# A minibinder for peptidoglycan-associated lipoprotein, mutation by mutation

A phenylalanine on a loop marked the site on peptidoglycan-associated lipoprotein from Pseudomonadota, offering an aromatic surface beside a strand and a helix rich in charged side chains. The binder was a 64-residue minibinder with three helices. All structures and outcomes described here were inferred by computation, and none was measured.

Target sequence: MNLKQLALATAVATLLAACASTKPAETPAAPVTQAPTTQAPVTSGSEQNQVAMDPLNDPNSPLAKRSVYFAFDSSAVDGEGKTTVANHADYLKGHDKKVIIQGNTDARGSREYNLALGQRRAESVKHAMEVLGVKESQLEAVSFGKEKPKATGHSDADYAENRRADIVYQGQ

Starting binder sequence: MRRPIRRAIERMARYGLISEEEAREALEAFDELLRRRPGIRPDDVDAYYRLMAEAFAVVRRRNR

This is the structural model for those sequences.
């Protein structure tokens, strides 16, 4: 009885990860410390049937990331957003594709404020692509404000998921 | 910056996010708000988008 309850407590602590990872996540006492060998043992991966895949449909492509995220009340494209924009800009310059850049906000604030903020976000992404050489005829920026949330809860994580501009290819 | 804001409002109407009447009224309110604030620099993008939000809010209050 008591030992069984102890086992349950241990399992819970393991699920909290940070507190009890003594699970055989390996006391890697041997392997990890020891393997300055070369590279990671990630020897995987042989995806040899993807020769003709369109990069837009390749989950391993940089183009799989289709959203630029923003800090609260911000429309600045920075950090990872610049990388995402650059990857799509490079693709668009080499292909006859069009995108709609859809600006979104979290639910805080008025509809009117968020329509304007969403438009500002979408235009920031569009401008960044134009600076990189994408033709304006390939780009359209439109605000959805808070009207089409991706996450409908009210947690900080939900808000962060909605503070975004989405790069949506026509015909996708 | 005035023309980009006008085009943005027109696109919102085209995508059905605001009505055509709301877009027309918001454009009028935006022009009036901008005229009352001659100190806004033409390259102050954030100020122009704040005026857009104010224009929509003016239209909402008028339609109450």
């Amino acid at each position: 009885m008591n030992l069984k309850q102890l086992a349950l407590a241990t399992a819970v602590a393991t699920l909290l990860a940070a507190c009890a990872s003594t699970k055989p996540a390996e006391t890697p006492a041997a392997p990890v410390t020891q393997a300055p060998t070369t590279q990671a043992p990630v020897t995987s991966g042989s995806e040899q049937n993807q020769v003709a895949m369109d990069p837009l449909n390749d989950p391993n492509s940089p183009l799989a990331k289709r959203s630029v995220y923003f800090a609260f009340d911000s429309s600045a494209v920075d950090g990872e957003g610049k990388t995402t924009v650059a990857n799509h800009a490079d693709y668009l310059k080499g292909h006859d594709k069009k995108v709609i850049i859809q600006g979104n906000t979290d639910a805080r604030g008025s509809r009117e404020y968020n329509l304007a903020l969403g438009q500002r976000r979408a235009e920031s992404v569009k401008h960044a692509m134009e600076v990189l050489g994408v033709k304006e005829s390939q780009l359209e920026a439109v605000s959805f404000g808070k009207e089409k949330p991706k996450a409908t809860g009210h947690s900080d994580a939900d808000y962060a998921e909605n503070r975004r501009a989405d790069i949506v290819y026509q015909g996708q | 910056m005035r023309r980009p804001i006008r085009r943005a409002i027109e696109r919102m109407a085209r995508y059905g996010l605001i009505s055509e009447e709301e877009a027309r009224e918001a454009l009028e309110a935006f022009d009036e708000l901008l005229r009352r604030r001659p100190g806004i620099r033409p390259d102050d993008v954030d100020a122009y988008y704040r005026l857009m939000a104010e224009a929509f809010a003016v239209v909402r209050r008028r339609n109450r």

In the starting model, binder helix 1 reached the target strand around E140, the following loop lay against target F144, and helix 3 ran along the target helix from E112 to R120. Each trial made one mutation in the reference, meaning the best design up to that point.

## Trial 1: R to Y at position 11

Changing R to Y at position 11 ranked lower than the starting design, which remained the reference. From helix 1, the arginine had formed a salt bridge with target E123, rested against E140 and hydrogen-bonded to the backbone of A141. The variant could not be placed reliably, but a neutral ring was probably a poor substitute for a flexible, positive side chain between two acids.

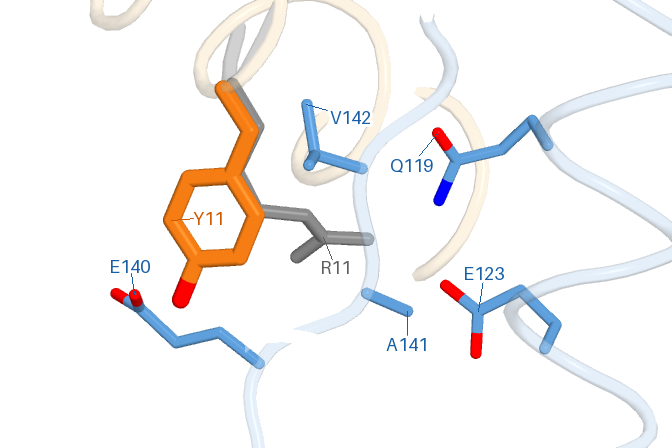
R to Y at position 11, with the old side chain in gray, the new one in orange and target Q119, E123, E140, A141 and V142 in blue. Dashes in these pictures mark polar contacts in a single prediction; a bond that most other predictions lack is treated as absent in the text.

## Trial 2: E to G at position 22

With E changed to G at position 22, the ranking stayed about level, and the mutation was not kept. Glycine gave up the salt bridge from helix 2 to target R111 and made no lasting contact of its own. The bridge apparently added little, as is common for charge pairs that compete with water.

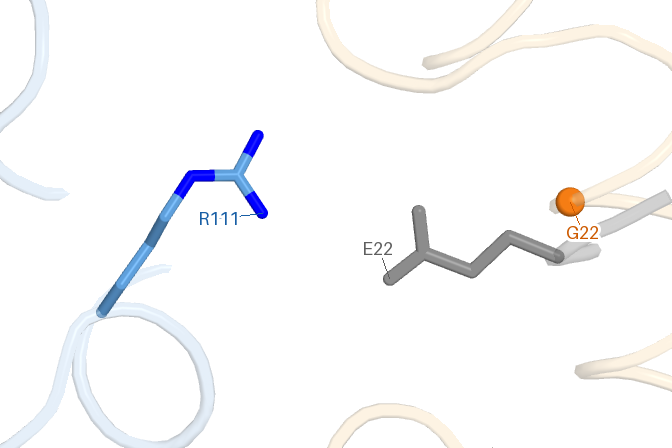
E to G at position 22, shown with target R111.

## Trial 3: A to M at position 8

The calculation disfavored A to M at position 8. The alanine, in helix 1, had sat against target Q119. Methionine may have needed more room than that spot allowed, although the variant's pose was too uncertain to confirm crowding.

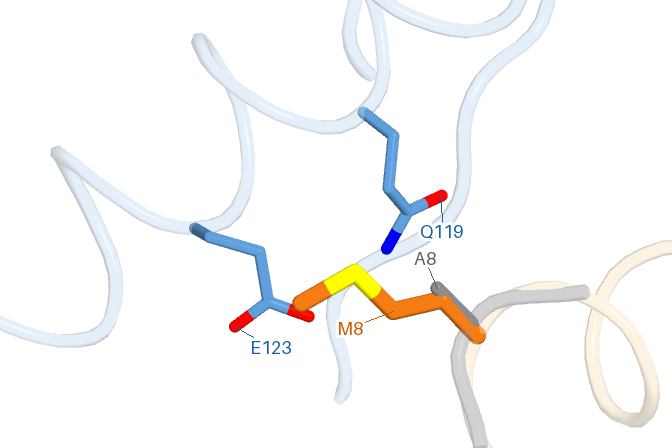
A to M at position 8, with target Q119 and E123.

## Trial 4: Y to E at position 49

Y to E at position 49 came out far behind in the prediction. The tyrosine in helix 3 had lain against target Q119 and R120, and no dependable pose emerged without it. An acid might seem a natural partner for R120, but the result suggested that the broad face of the ring mattered more.

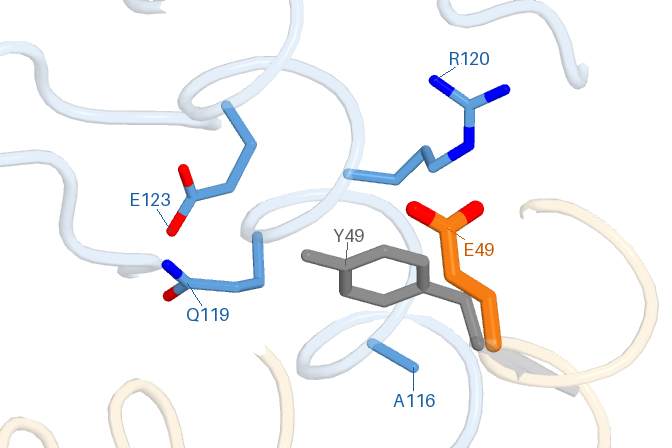
Y to E at position 49, with the variant laid onto the reference pose beside target A116, Q119, R120 and E123.

## Trial 5: A to Y at position 8

A to Y at position 8 ranked worse than the reference. A bulky ring replaced the methyl group that had touched target Q119, and the model gave no trustworthy placement for the binder. Both a flexible and an aromatic replacement had now fallen behind, which pointed to limited space.

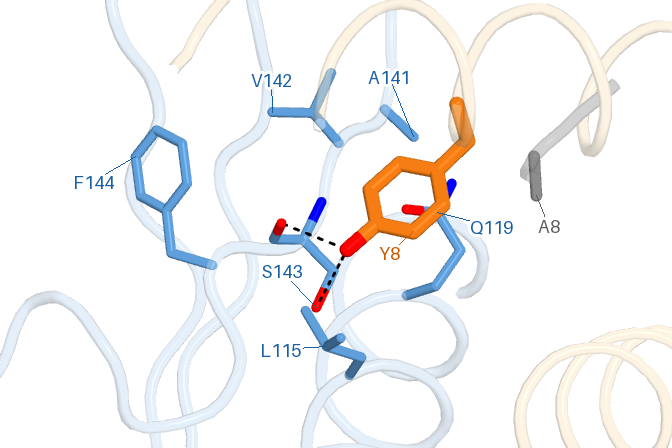
A to Y at position 8, among target L115, Q119 and A141 through F144.

## Trial 6: Y to D at position 49

Y to D at position 49 was far inferior by the score. As with glutamate, the binder's position became uncertain once the ring against target Q119 and R120 was gone. Aspartate offers even less packing surface, though these two trials could not separate the loss of the ring from the cost of a negative charge.

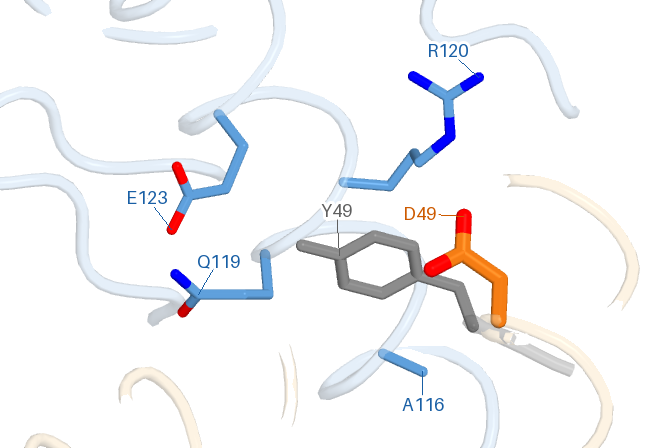
Y to D at position 49, with the variant overlaid on the reference pose near target A116, Q119, R120 and E123.

## Trial 7: I to V at position 18

I to V at position 18 ranked far higher and became the reference. Both residues, in the loop after helix 1, only grazed target R111 and L115, while the neighboring binder residue L17 gained a contact with target E147. Removing one methyl group may have let the loop settle differently, but the contacts did not account for so large a gain.

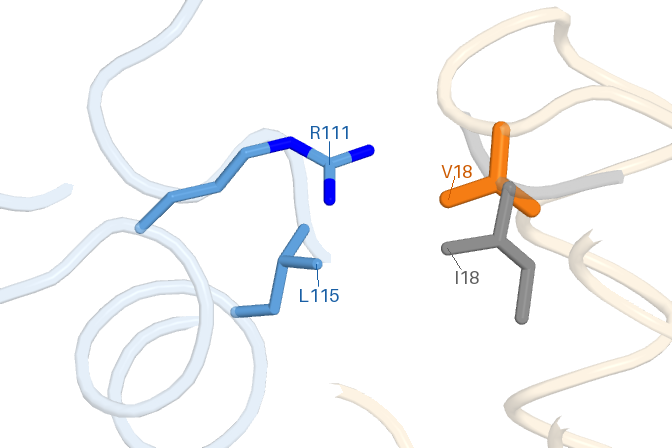
I to V at position 18, with target R111 and L115.

## Trial 8: Y to V at position 15

Y to V at position 15 was strongly disfavored by the calculation relative to the new reference. From helix 1, the tyrosine had covered target I100, E140 and V142 and hydrogen-bonded to E140, whereas valine met only F144. Binder L17 picked up target L115, but binder R11 lost its links to target E123 and the A141 backbone, and binder R14 lost its salt bridge to target E140. The ring therefore seemed to hold a wider polar network in place.

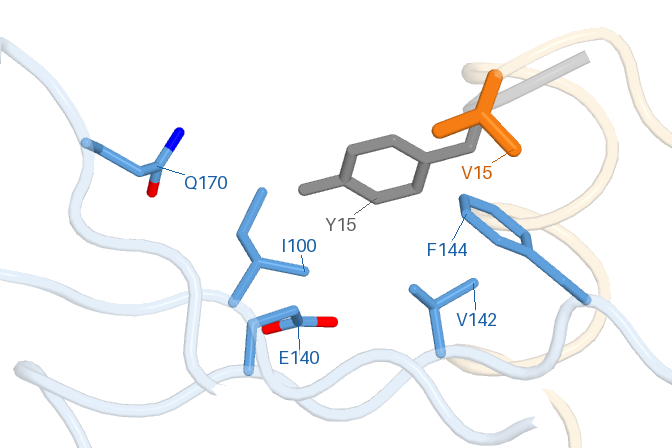
Y to V at position 15, with target I100, E140, V142, F144 and Q170.

## Trial 9: M to L at position 52

Mutating M to L at position 52 made the design rank far worse. The methionine in helix 3 had touched both A116 and Q119 of the target, and leucine kept only A116. New contacts from binder Y15 to target F144 and from binder V45 to target R120 did not compensate. A slender, unbranched chain probably followed the target helix more closely than a branched one could.

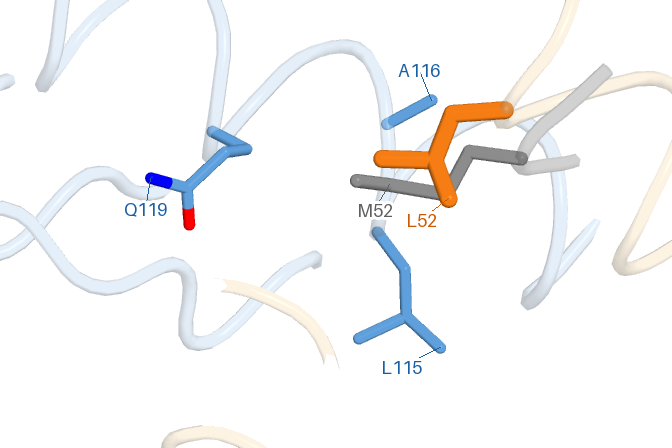
M to L at position 52, beside target L115, A116 and Q119.

## Trial 10: Y to I at position 15

The prediction put Y to I at position 15 far behind the reference. Like valine, isoleucine touched target F144 in place of I100, E140 and V142. Binder R11 again lost its hydrogen bond to target A141, and binder R14 its bridge to target E140. Hydrophobic character alone appeared insufficient without tyrosine's reach and hydroxyl group.

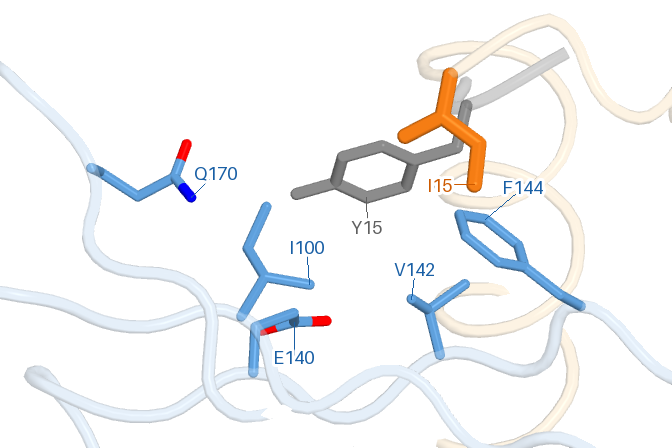
Y to I at position 15, with target I100, E140, V142, F144 and Q170.

## Trial 11: M to N at position 12

M to N at position 12 ranked far lower. In the reference, this helix 1 methionine rested on target L115, while asparagine only brushed L115 and S143. Binder R60 also ended up near the similarly charged target R111. A short, polar amide was likely a poor cover for the nonpolar leucine, and repulsion may have added to the cost.

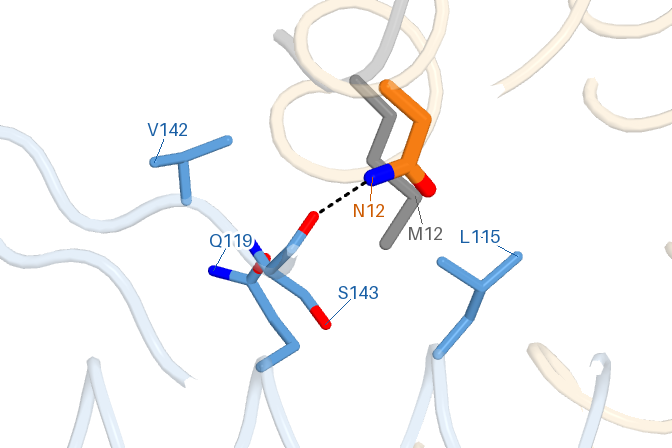
M to N at position 12, near target L115, Q119, V142 and S143.

## Trial 12: V to L at position 18

V to L at position 18 proved greatly inferior by the score, so valine stayed. Leucine made only glancing contact with target L115. Elsewhere, binder A53 met target Y113, and binder E22 lost its bridge to target R111, although removing that bridge had mattered little in trial 2. With valine well ahead of both larger residues, the fit of the loop itself was a plausible explanation.

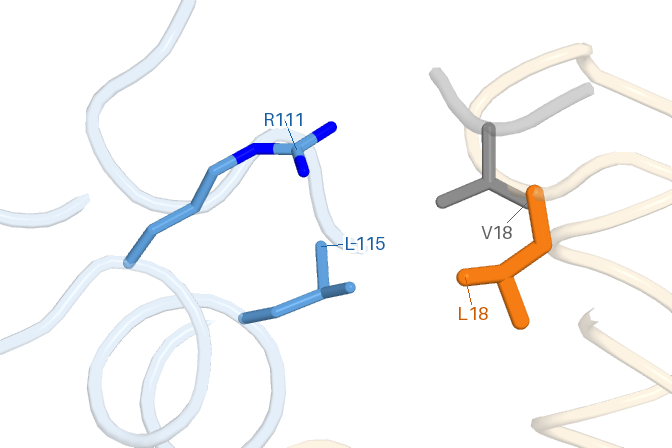
V to L at position 18, with target R111 and L115.

## Trial 13: Y to E at position 49

Y to E at position 49, now made in the reference carrying V18, ranked far worse. Removing the ring that lay on target Q119 and R120 again left no reliable pose. The altered loop had apparently not relieved the dependence on this part of helix 3.

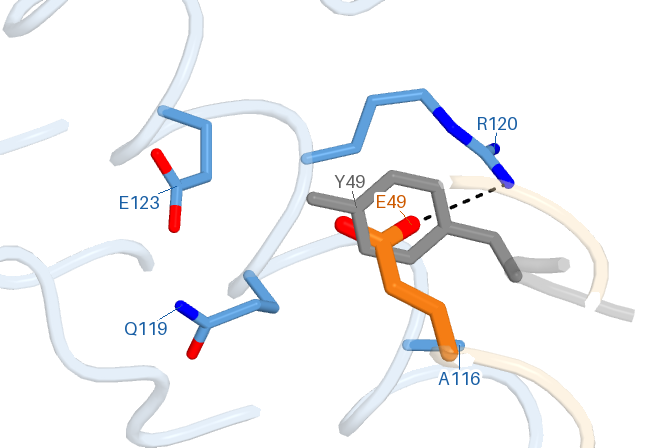
Y to E at position 49, shown with target A116, Q119, R120 and E123.

## Trial 14: R to F at position 60

The calculation favored R to F at position 60, and it joined V18 in the reference. The arginine, late in helix 3, had touched target E112 and formed a salt bridge with it. Phenylalanine spread across target R111, E112 and L115, and binder A57 also reached E112, while binder E22 lost its bridge to R111. The ring probably suited a patch made of leucine and the hydrocarbon stems of two charged residues, and it also removed a positive charge near target R111.

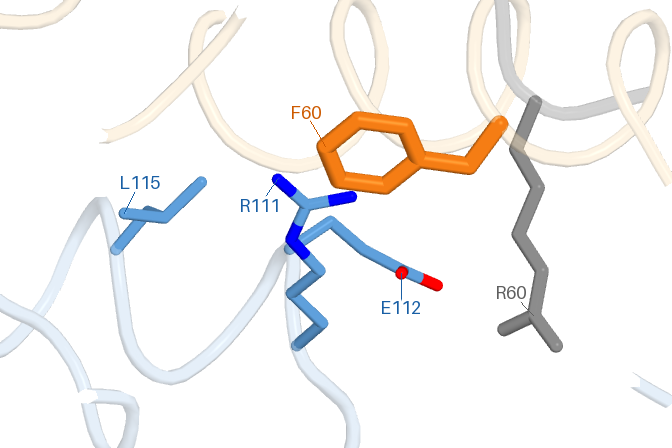
R to F at position 60, with target R111, E112 and L115.

## Trial 15: R to P at position 14

R to P at position 14 came out far behind in the prediction. The salt bridge to target E140 disappeared, and proline found no stable contact. Binder R11 also lost its bridge to target E123 and both its hydrogen bond and its packing with A141. Proline lacks a backbone amide hydrogen and may have distorted helix 1, so the drop could not be assigned to charge alone.

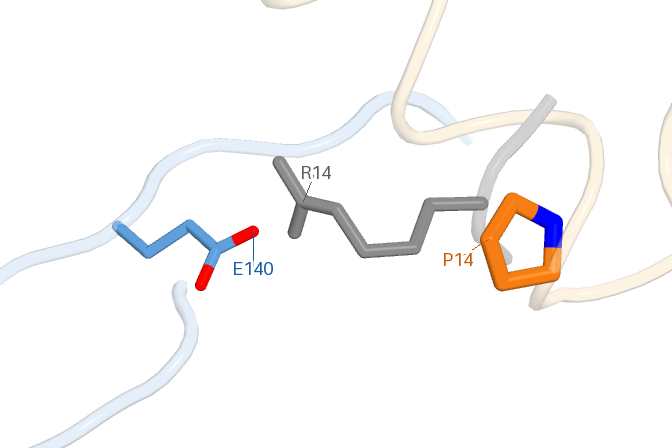
R to P at position 14, beside target E140.

## Trial 16: L to A at position 17

L to A at position 17 ranked higher and was carried forward. Alanine kept the loop's backbone hydrogen bond to target R111 and its contact with F144, giving up only E147. Binder R11 shifted its packing from target A141 to V142, and binder E22 regained its bridge to target R111. The E147 contact thus looked dispensable, and a smaller side chain may have seated the loop more comfortably.

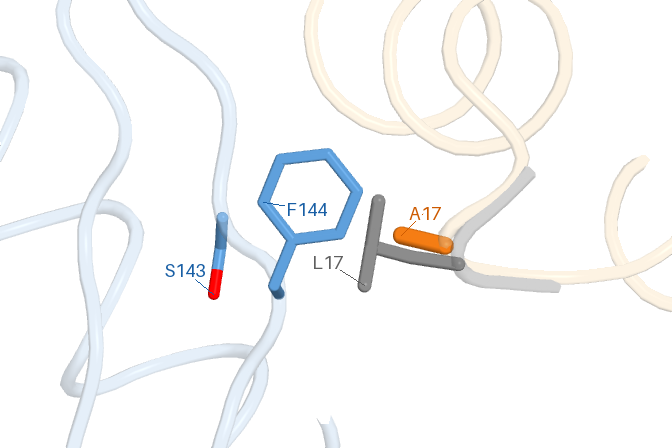
L to A at position 17, with the old binder laid onto the new pose near target S143 and F144.

## Trial 17: D to T at position 46

D to T at position 46 left the ranking essentially unchanged, and the reference kept its aspartate. The salt bridge from helix 3 to target R120 became a hydrogen bond to the same residue. Either a neutral polar partner sufficed or this contact contributed little.

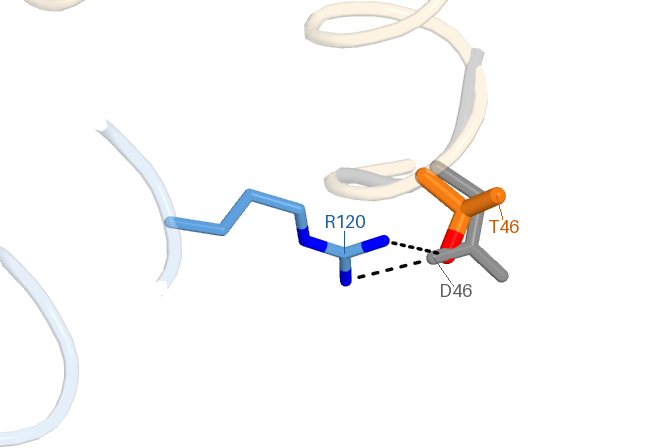
D to T at position 46, with target R120.

## The design with A17, V18 and F60

The best design overall combined I to V at position 18, R to F at position 60 and L to A at position 17. It ranked far higher than the start, and its interface was predicted with confidence.

Final binder sequence: MRRPIRRAIERMARYGAVSEEEAREALEAFDELLRRRPGIRPDDVDAYYRLMAEAFAVVFRRNR

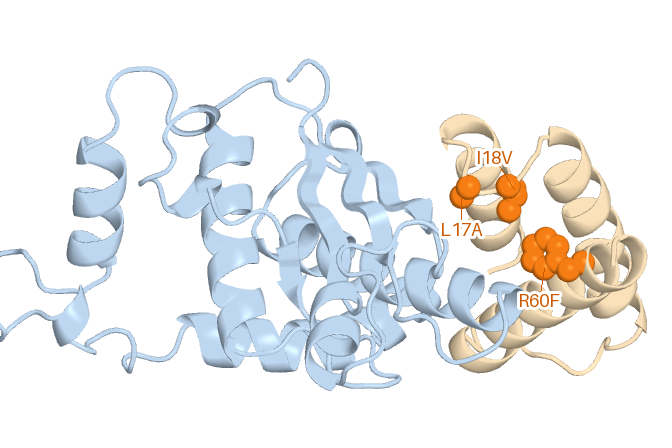
The whole final complex, with the target in pale blue, the binder in pale orange and the side chains that differ from the start as orange spheres.

## What this target wants from a binder

At the target's strands, the predictions favored tyrosine at binder position 15, covering target I100 and V142 and hydrogen-bonding to E140. They also favored the arginines at binder positions 11 and 14, paired with target E123 and E140, though each was compared with only one alternative.

Along the target helix, they favored broad packing, even against charged residues. Binder Y49 lay on target Q119 and R120, binder F60 covered target R111, E112 and L115 alongside the untested binder F56, and methionines at binder positions 12 and 52 fitted around target L115, A116 and Q119. Small side chains were preferred at three binder positions: alanine at 8 and 17, and valine at 18. The salt bridges from binder E22 and D46 appeared optional.

The predictions argued against bulk at position 8, larger residues at 17 and 18, acids at 49, branched aliphatic residues at 15 and 52, a short polar residue at 12, tyrosine at 11 and proline at 14. Even conservative exchanges at 18 and 52 moved the ranking greatly, suggesting that predicted binding depended on exact side-chain shape as well as chemical class.